# A minibinder against a Roadblock/LAMTOR2 domain

The binder covers a helical face and the adjoining strand edge of a Roadblock/LAMTOR2 domain-containing protein from Bacteria candidate phyla. Aliphatic side chains line this surface, with arginines and lysines around them.

Target sequence: MKIDDFTKIPRVLGAGLVSEDGFIIEGQAKFEYDTEKLGAIAARVVNRIKNSLGVAKASAIIYTKDNVLFLRDSADGIAFVICQKDANVGLVKIRLDKFA

Starting binder, 93 residues: DKELKKKLKKLRKDMKESVKEFKDLGLEVLAIEVEFVLKEDGKIMPAFVYALKAIKEHPEIMKRLKKIFKNFKKYSKDKEAKFIVLEEEEELQ

Here is the predicted structure of the unmutated complex.
Amino acid sequence: MKIDDFTKIPRVLGAGLVSEDGFIIEGQAKFEYDTEKLGAIAARVVNRIKNSLGVAKASAIIYTKDNVLFLRDSADGIAFVICQKDANVGLVKIRLDKFA
Amino acid sequence: DKELKKKLKKLRKDMKESVKEFKDLGLEVLAIEVEFVLKEDGKIMPAFVYALKAIKEHPEIMKRLKKIFKNFKKYSKDKEAKFIVLEEEEELQ
Repeated sequence: MKIDDFTKIPRVLGAGLVSEDGFIIEGQAKFEYDTEKLGAIAARVVNRIKNSLGVAKASAIIYTKDNVLFLRDSADGIAFVICQKDANVGLVKIRLDKFA
Repeated sequence: DKELKKKLKKLRKDMKESVKEFKDLGLEVLAIEVEFVLKEDGKIMPAFVYALKAIKEHPEIMKRLKKIFKNFKKYSKDKEAKFIVLEEEEELQ
């Protein structure tokens, strides 16, 4: 399963991988947000969680007014998936857990 | 539990900063659900929820977060596997 396959899930607007330093490794997005800035912020969230709690891997689900953003440590980098707010959160999370 | 409170205070400050960064990008954050994926024993720890006042206007999200809390309480017998809810009403105004 590749990160690009996430856009096949209904209501998923984009998905990608970012390095720990916040640089885009790969990604596909059908949204108007600055993907480089989004990736950098996503990496900082994951790093902040790991550093604050002393854990080796972290994940987060970020609920916004218009979207849901999933962040997940993986072997290939930090995965991010951005969805419409009515997306199947459980399905995306299960697929992300398998990807990681 | 002084160590846990200290870590959560730091994490709360960091999440507040992340909320500001998302807002600058155009994303209005309502809550951050943080999950710990791996501990020393390999157990997944549902860590905490950082929620903003505005989440009260979004019942579908509130329902999901309350369900997570109920499920965690049902299965948690371990000191390290706690569901912790951080609600910040005054700092997010």

The binder's first helix lies along target Ile41, Val45, Arg48 and Ile49, while its first strand pairs with the target's Ser59 to Tyr63. All structures and effects on binding come from computational prediction, not measurement. Each mutant is built on and compared with the template, the best design so far. Mutated residues always belong to the binder, and the partners they touch belong to the target.

## The paired strand and its neighbors

The first mutant is Leu30Asn + Val34Gln + Phe36Asn. Leu30 shares a backbone hydrogen bond with target Tyr63 and rests against Thr64 and Lys65, Val34 touches Ile49, and Phe36 covers Leu53 and Val55. Predicted affinity is about unchanged. Asn30 keeps only the backbone bond, Gln34 bonds to the Ser59 backbone, and Asn36 has no stable partner. Binder Phe48 now reaches target Ile49, perhaps offsetting the lost packing.

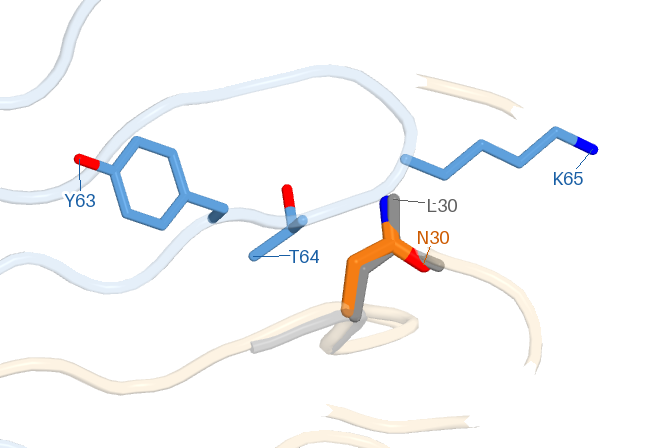
Leu30Asn beside target Tyr63, Thr64 and Lys65, with the old side chain gray, the new one orange and target residues blue. Each close-up shows one of several predicted models, with close polar atoms joined by dashes; a bond that most other predictions lack is treated as absent in the text.

In Lys7Ile + Glu28Gln, the original lysine leans on target Leu53, and the glutamate meets Lys65 through packing and a backbone hydrogen bond. The modelled interaction holds steady. Both replacements preserve these contacts, which apparently need neither charge.

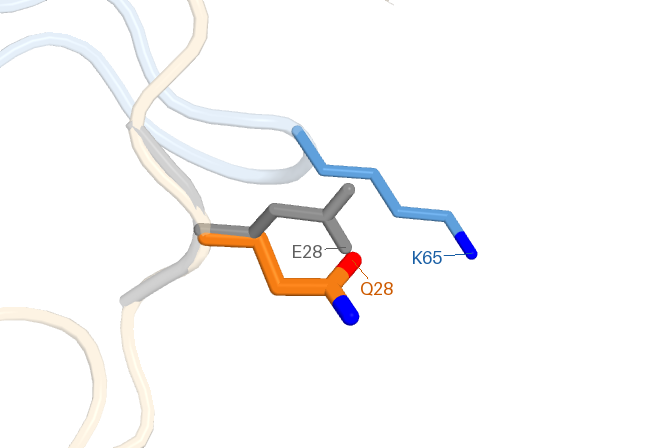
Glu28Gln with target Lys65.

Asp14Ala + Glu17Asp + Glu35Pro alters three acidic residues. Asp14 and Glu17 lie against target Arg48, with Asp14 also hydrogen bonding to Ser52. Glu35 makes a backbone bond with Ser59 and a salt bridge with Lys93. This combination is expected to enhance affinity and becomes the template. Ala14 still touches Arg48, Asp17 only grazes it, and Pro35 rests on Lys93. Binder Met15 now reaches target Ile49, and binder Met45 reaches Leu53. Better nonpolar packing may outweigh the lost polar bonds, but no single mutation can be credited.

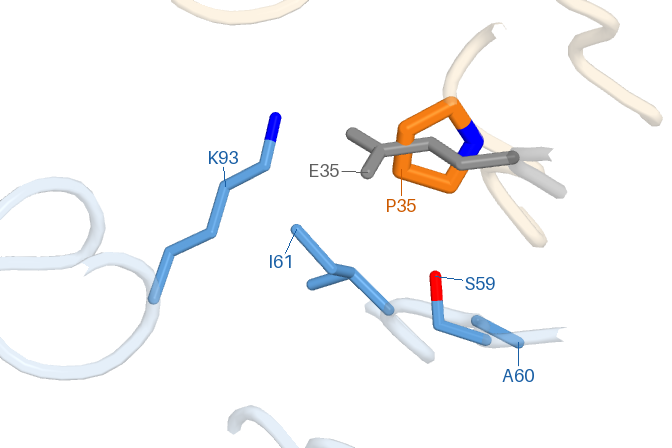
Glu35Pro near target Ser59, Ala60, Ile61 and Lys93.

Next comes Leu11Tyr + Leu30Lys + Pro35Thr. Leu11 sits on target Ile49 and Ser52, Leu30 on Thr64 and Lys65, and Pro35 on Lys93. The result is a predicted loss. Tyr11 shifts to Leu53, Lys30 keeps the leucine's contacts, and Thr35 restores the backbone bond to Ser59. The tyrosine may be too bulky for its place, or the new lysine may be repelled by target Lys65.

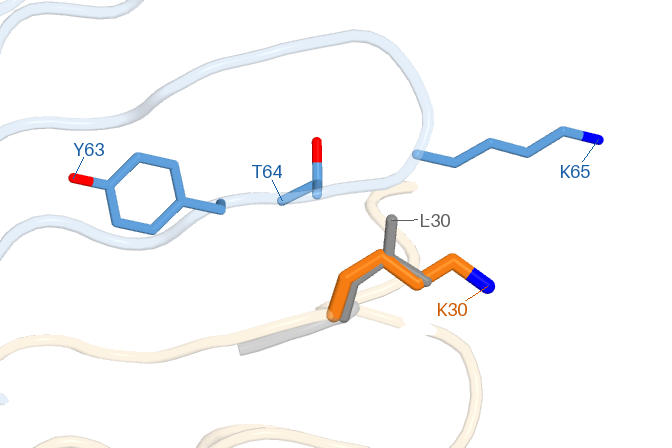
Leu30Lys beside target Tyr63, Thr64 and Lys65.

Glu21Phe + Phe48Trp replaces a glutamate that touches target Ile41 and forms salt bridges with Arg44 and Arg48, along with a phenylalanine resting on Leu53. No appreciable change in affinity is predicted. Phe21 lies against Ile41 and both arginines, while Trp48 finds no lasting contact. An aromatic ring against arginine side chains may substitute for the salt bridges.

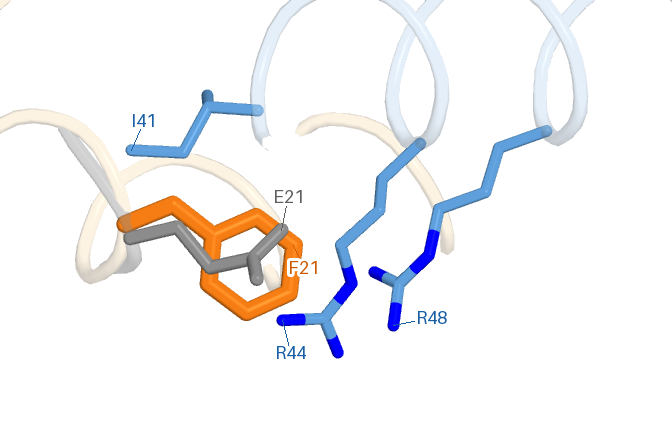
Glu21Phe among target Ile41, Arg44 and Arg48.

With Met45Gln + Leu65Phe, the affected contacts are the methionine's with target Leu53 and Val55 and the leucine's with Tyr63. Computed binding stays level. Gln45 just brushes its partners, while Phe65 remains on Tyr63, joined by binder Arg64. The methionine's contacts may contribute little, or the packing on Tyr63 may compensate.

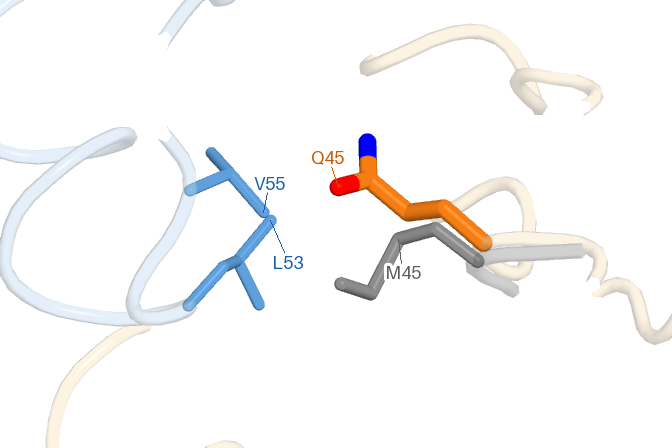
Met45Gln near target Leu53 and Val55.

Glu28Asp + Val34Pro changes both ends of the paired segment, where Glu28 meets target Lys65 and Val34 touches Ile49. The modelled interaction gets weaker. Asp28 retains its contacts, but Pro34 leaves Ile49 and makes only faint contact with Ser59. Since glutamine was tolerated at 34, the likelier problem is proline's constrained backbone distorting the strand.

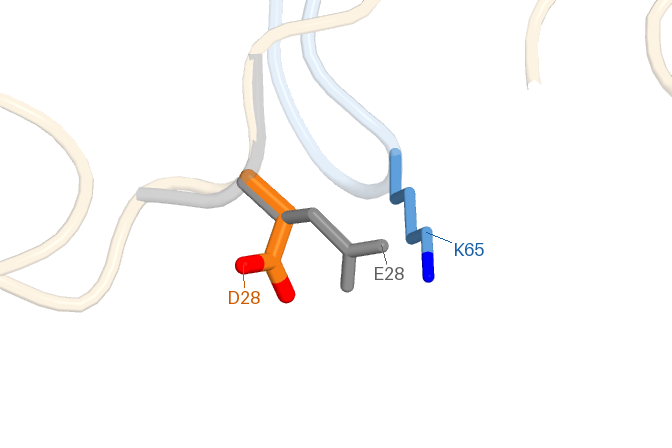
Glu28Asp with target Lys65.

## The helical face around target Ile41 and Arg48

Ala14Gln + Phe22Val involves an alanine against target Arg48 and a phenylalanine nestled among Ile41, Val45, Ile62 and Leu69. Predicted affinity is much the same. Val22 reaches only Ile62, while Gln14 adds a hydrogen bond to Arg48. That bond could offset the lost packing, or a smaller hydrophobic residue may suffice here.

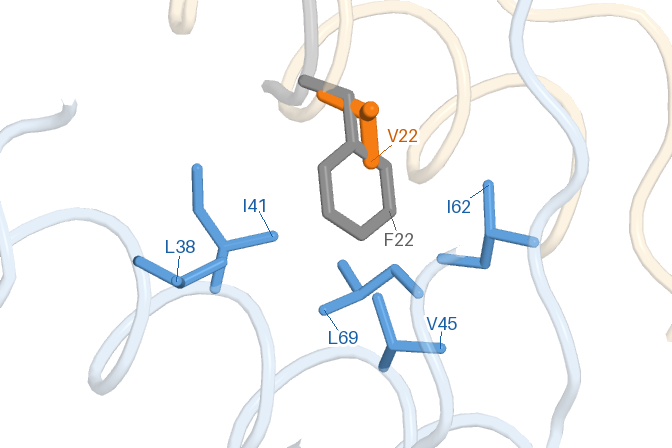
Phe22Val with target Leu38, Ile41, Val45, Ile62 and Leu69.

Leu11Tyr + Ser18Gln + Phe22Pro falls entirely within the binder's first helix. Leu11 touches target Ile49 and Ser52, Ser18 hydrogen bonds to Arg48, and Phe22 fills the hydrophobic pocket. These mutations are expected to reduce affinity. Tyr11 again moves to Leu53, Gln18 touches Arg48 without the bond, and Pro22 scarcely reaches Ile41 and Ile62. Proline probably disturbs the helix as well as vacating the pocket, though the other mutations may contribute.

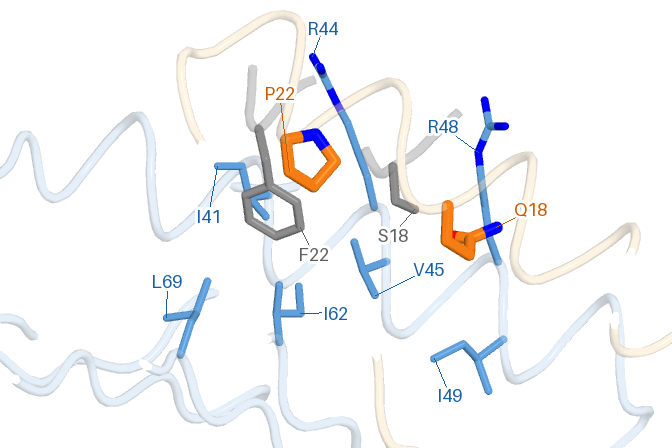
Phe22Pro and Ser18Gln facing target Ile41, Val45, Arg48 and Ile62.

In Phe22Tyr + Leu30Glu + Arg64Glu, the pocket residue changes along with Leu30, beside target Thr64 and Lys65, and Arg64, which bonds to the backbone of Lys85 and Ala87. Modelled binding weakens. Tyr22 keeps the pocket contacts and Glu30 adds a salt bridge to Lys85, but Glu64 loses steady contact with the target. Burying a hydroxyl or losing the arginine's bonds could outweigh the new bridge.

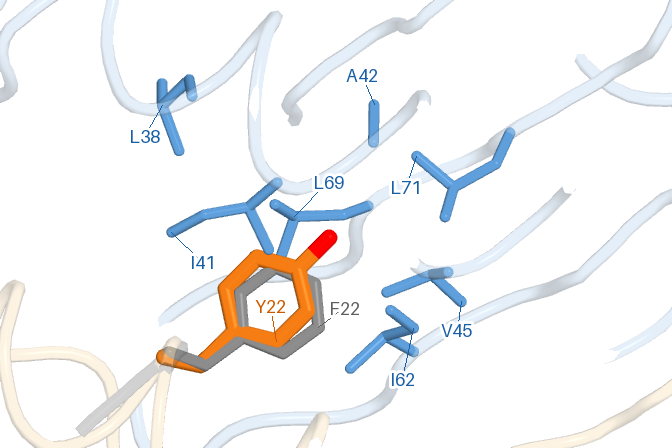
Phe22Tyr among target Leu38, Ile41, Val45, Ile62 and Leu69.

Phe22Gln + Leu65Arg puts polar side chains in place of the pocket phenylalanine and the leucine on target Tyr63. The prediction is a loss of affinity. Gln22 touches only Ile41, and Arg65 has no consistent partner. Both sites probably suit nonpolar side chains better.

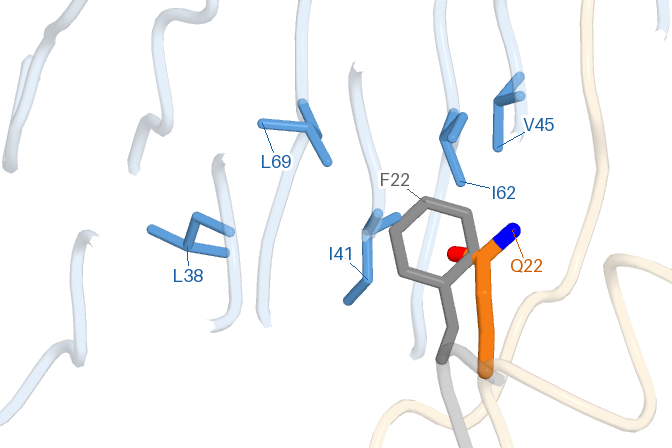
Phe22Gln with target Leu38, Ile41, Val45, Ile62 and Leu69.

## The strand at target Tyr63 and its flanks

Lys7Tyr + Leu30Tyr replaces a lysine that touches target Leu53 and bonds to its backbone, and the leucine beside Thr64 and Lys65. The modelled interaction is neither stronger nor weaker to any real degree. Tyr7 keeps the packing without the bond, and Tyr30 reproduces the leucine's contacts. Both positions seem to have room for a ring.

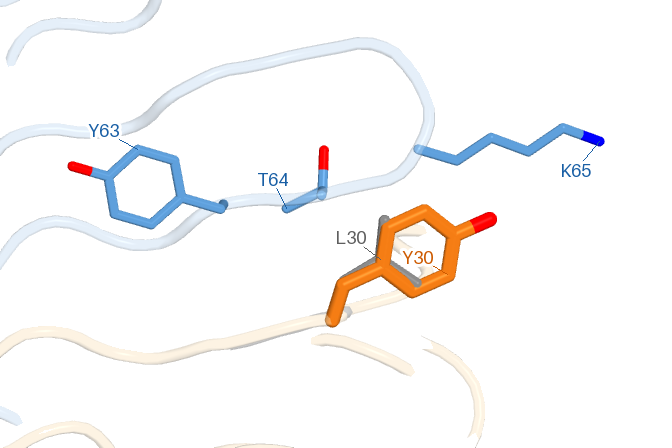
Leu30Tyr beside target Tyr63, Thr64 and Lys65.

Glu33Ile + His58Glu acts on the strand and a nearby loop. Glu33 pairs with the backbone of target Ile61, touches its side chain and hydrogen bonds to Tyr63, while His58 leans on Lys65. A gain in affinity is predicted, and this mutant becomes the template. Ile33 keeps the backbone bond and packs against Tyr63, as binder Ile68 now does too. Glu58 stays on Lys65. Isoleucine favors strands and plausibly completes a nonpolar patch around the tyrosine, although the glutamate's charge could also help.

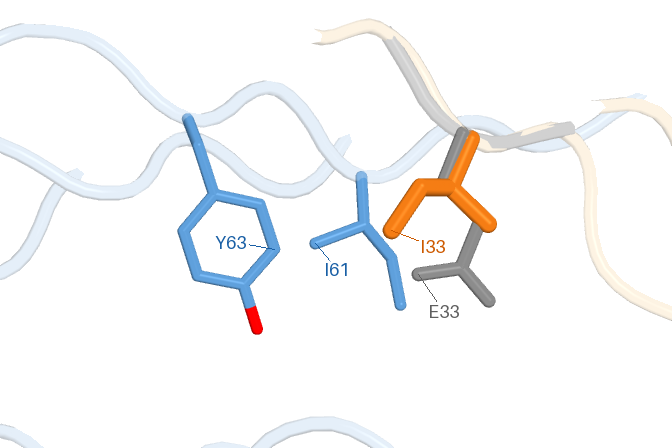
Glu33Ile with target Ile61 and Tyr63.

Lys7Arg + Ile33Glu changes the lysine at target Leu53 and the isoleucine on Tyr63. The modelled interaction gets much weaker. Arg7 still touches Leu53 but bonds to the Ser52 backbone. Glu33 recovers its hydrogen bond to Tyr63, while binder Ile68 loses that residue. Position 7 has tolerated very different side chains, so suspicion falls mainly on the glutamate.

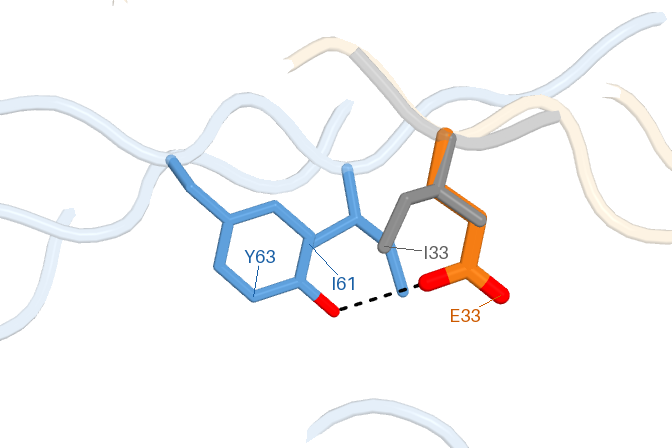
Ile33Glu with target Ile61 and Tyr63.

Phe22Leu + Leu25Gln + Arg64Glu alters the pocket residue, a leucine spanning target Lys37, Leu38 and Ile41, and the arginine bonded to the Lys85 backbone. A large predicted loss follows. Leu22 gives up Val45 and Leu69, Gln25 gives up Leu38, and Glu64 rests on Tyr63 without the bond. Valine was tolerated at 22, so reduced size alone is an unlikely explanation. Thinning two neighboring hydrophobic contacts while losing the arginine's bond may be too much together.

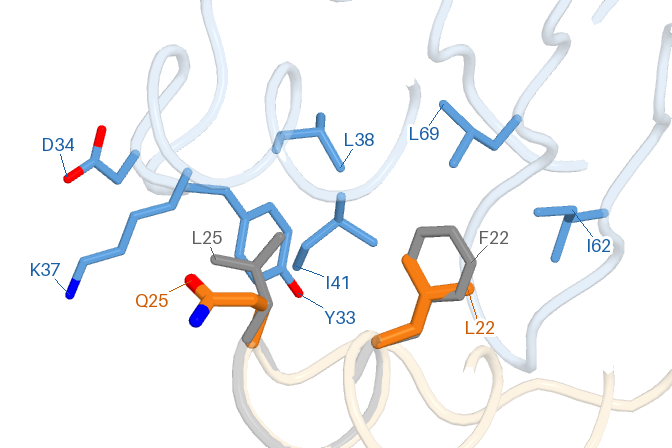
Phe22Leu and Leu25Gln near target Lys37, Leu38, Ile41, Ile62 and Leu69.

In Ser18Thr + Leu30Phe, the serine touches target Val45 and bonds to Arg48, and the leucine lies by Thr64 and Lys65. Affinity is expected to fall. Both replacements keep their contacts, and Phe30 adds packing on Tyr63, but binder Phe22 slips off target Val45. Threonine's branched side chain may unsettle the helix, though the contacts give no clear explanation.

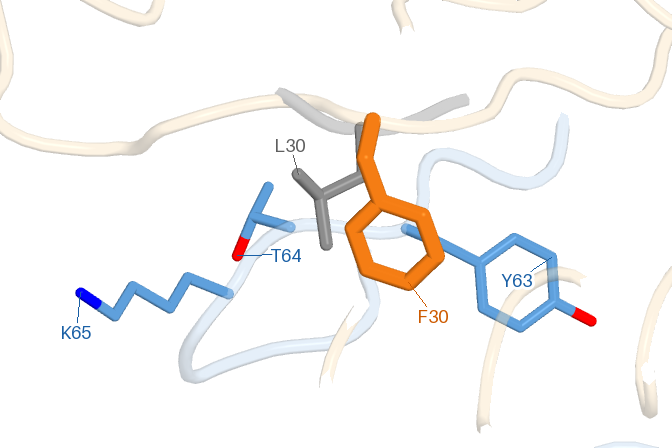
Leu30Phe beside target Tyr63, Thr64 and Lys65.

Lys7Arg + Ile33Glu + Ile61Leu revisits the residues on target Leu53 and Tyr63 and also changes binder Ile61, which touches Tyr63 and Lys65. Computed binding is weaker. Arg7 matches the lysine's contacts, Leu61 keeps only Tyr63, and Glu33 again hydrogen bonds to Tyr63 as binder Ile68 loses contact. This fits a preference for nonpolar cover on the tyrosine.

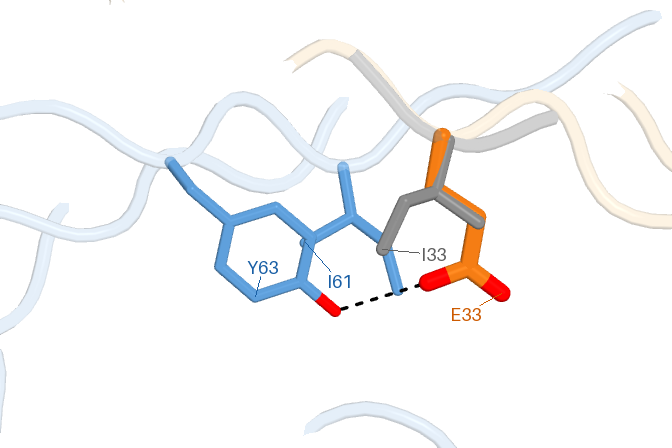
Ile33Glu next to target Ile61 and Tyr63.

Glu28Gly + Leu30Phe changes the residues whose backbones bond to target Lys65 and Tyr63, respectively. The pair is expected to reduce affinity sharply. Gly28 loses its bond and only skims the target, while Phe30 keeps its own and packs on Tyr63 and Thr64, but not Lys65. Glutamine and aspartate both preserved the bond at 28, so glycine's flexibility probably loosens this loop.

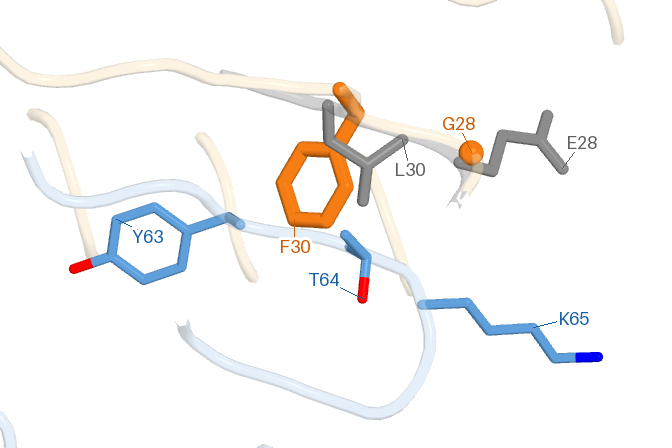
Leu30Phe and Glu28Gly along target Tyr63, Thr64 and Lys65.

Ser18Thr + Leu27Phe + Ile33Glu replaces the serine at target Val45 and Arg48, a leucine touching Tyr33, Thr64 and Asn67, and the isoleucine on Tyr63. The outcome is a predicted loss. Phe27 reaches further, adding Leu38 and Ile82, and Thr18 keeps the serine's contacts. However, binder Phe22 again leaves target Val45, and Glu33 trades packing on Tyr63 for a hydrogen bond. Those changes may mask any benefit from the larger ring.

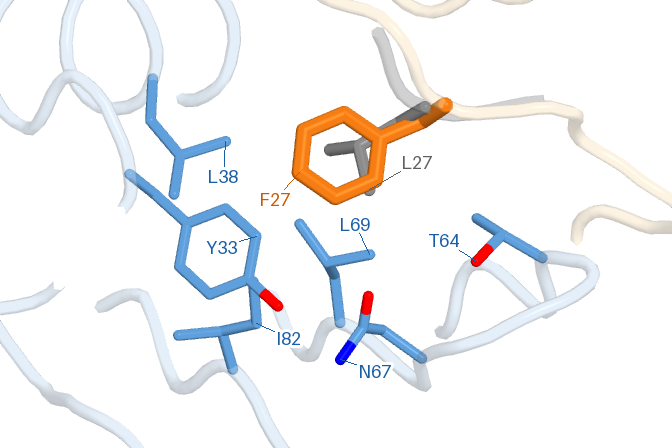
Leu27Phe among target Tyr33, Leu38, Thr64, Asn67, Leu69 and Ile82.

## What this target wants from a binder

The best design carries Asp14Ala + Glu17Asp + Glu33Ile + Glu35Pro + His58Glu. Its interface is confidently modelled, and its predicted binding is far stronger than that of the starting binder.

Best design: DKELKKKLKKLRKAMKDSVKEFKDLGLEVLAIIVPFVLKEDGKIMPAFVYALKAIKEEPEIMKRLKKIFKNFKKYSKDKEAKFIVLEEEEELQ

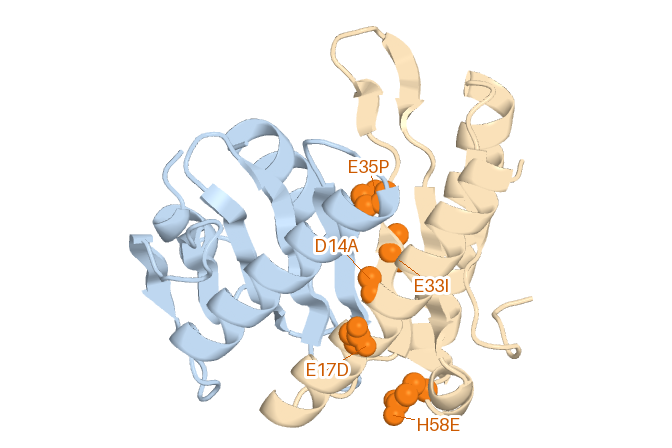
The whole final complex, with the target pale blue, the binder pale orange and side chains that differ from the start as orange spheres.

The predictions favor a binder that extends the target's sheet, with backbone bonds from binder positions 28, 30, 31 and 33 to target Lys65, Tyr63 and Ile61. Isoleucine suits position 33, covering Tyr63 together with binder Ile61 and Ile68. Every mutant restoring glutamate there loses predicted affinity, though each carries other mutations. Leucine is a dependable choice at 30, where asparagine and tyrosine also appear tolerable.

On the helical face, the models favor nonpolar side chains at binder positions 11, 22 and 25, especially phenylalanine at 22 among target Ile41, Val45, Ile62 and Leu69. A small serine at 18 suits Arg48, and position 21 accepts either glutamate or phenylalanine against the arginines. Binder Arg64 appears worth keeping for its bond to the target backbone, while position 7 is fairly permissive.

The predictions argue against glycine at 28, proline at 22 or 34, and polar replacements in the hydrophobic pocket. They also discourage trading nonpolar packing for a hydrogen bond at target Tyr63. Because the mutations come in groups, each of these preferences remains an inference.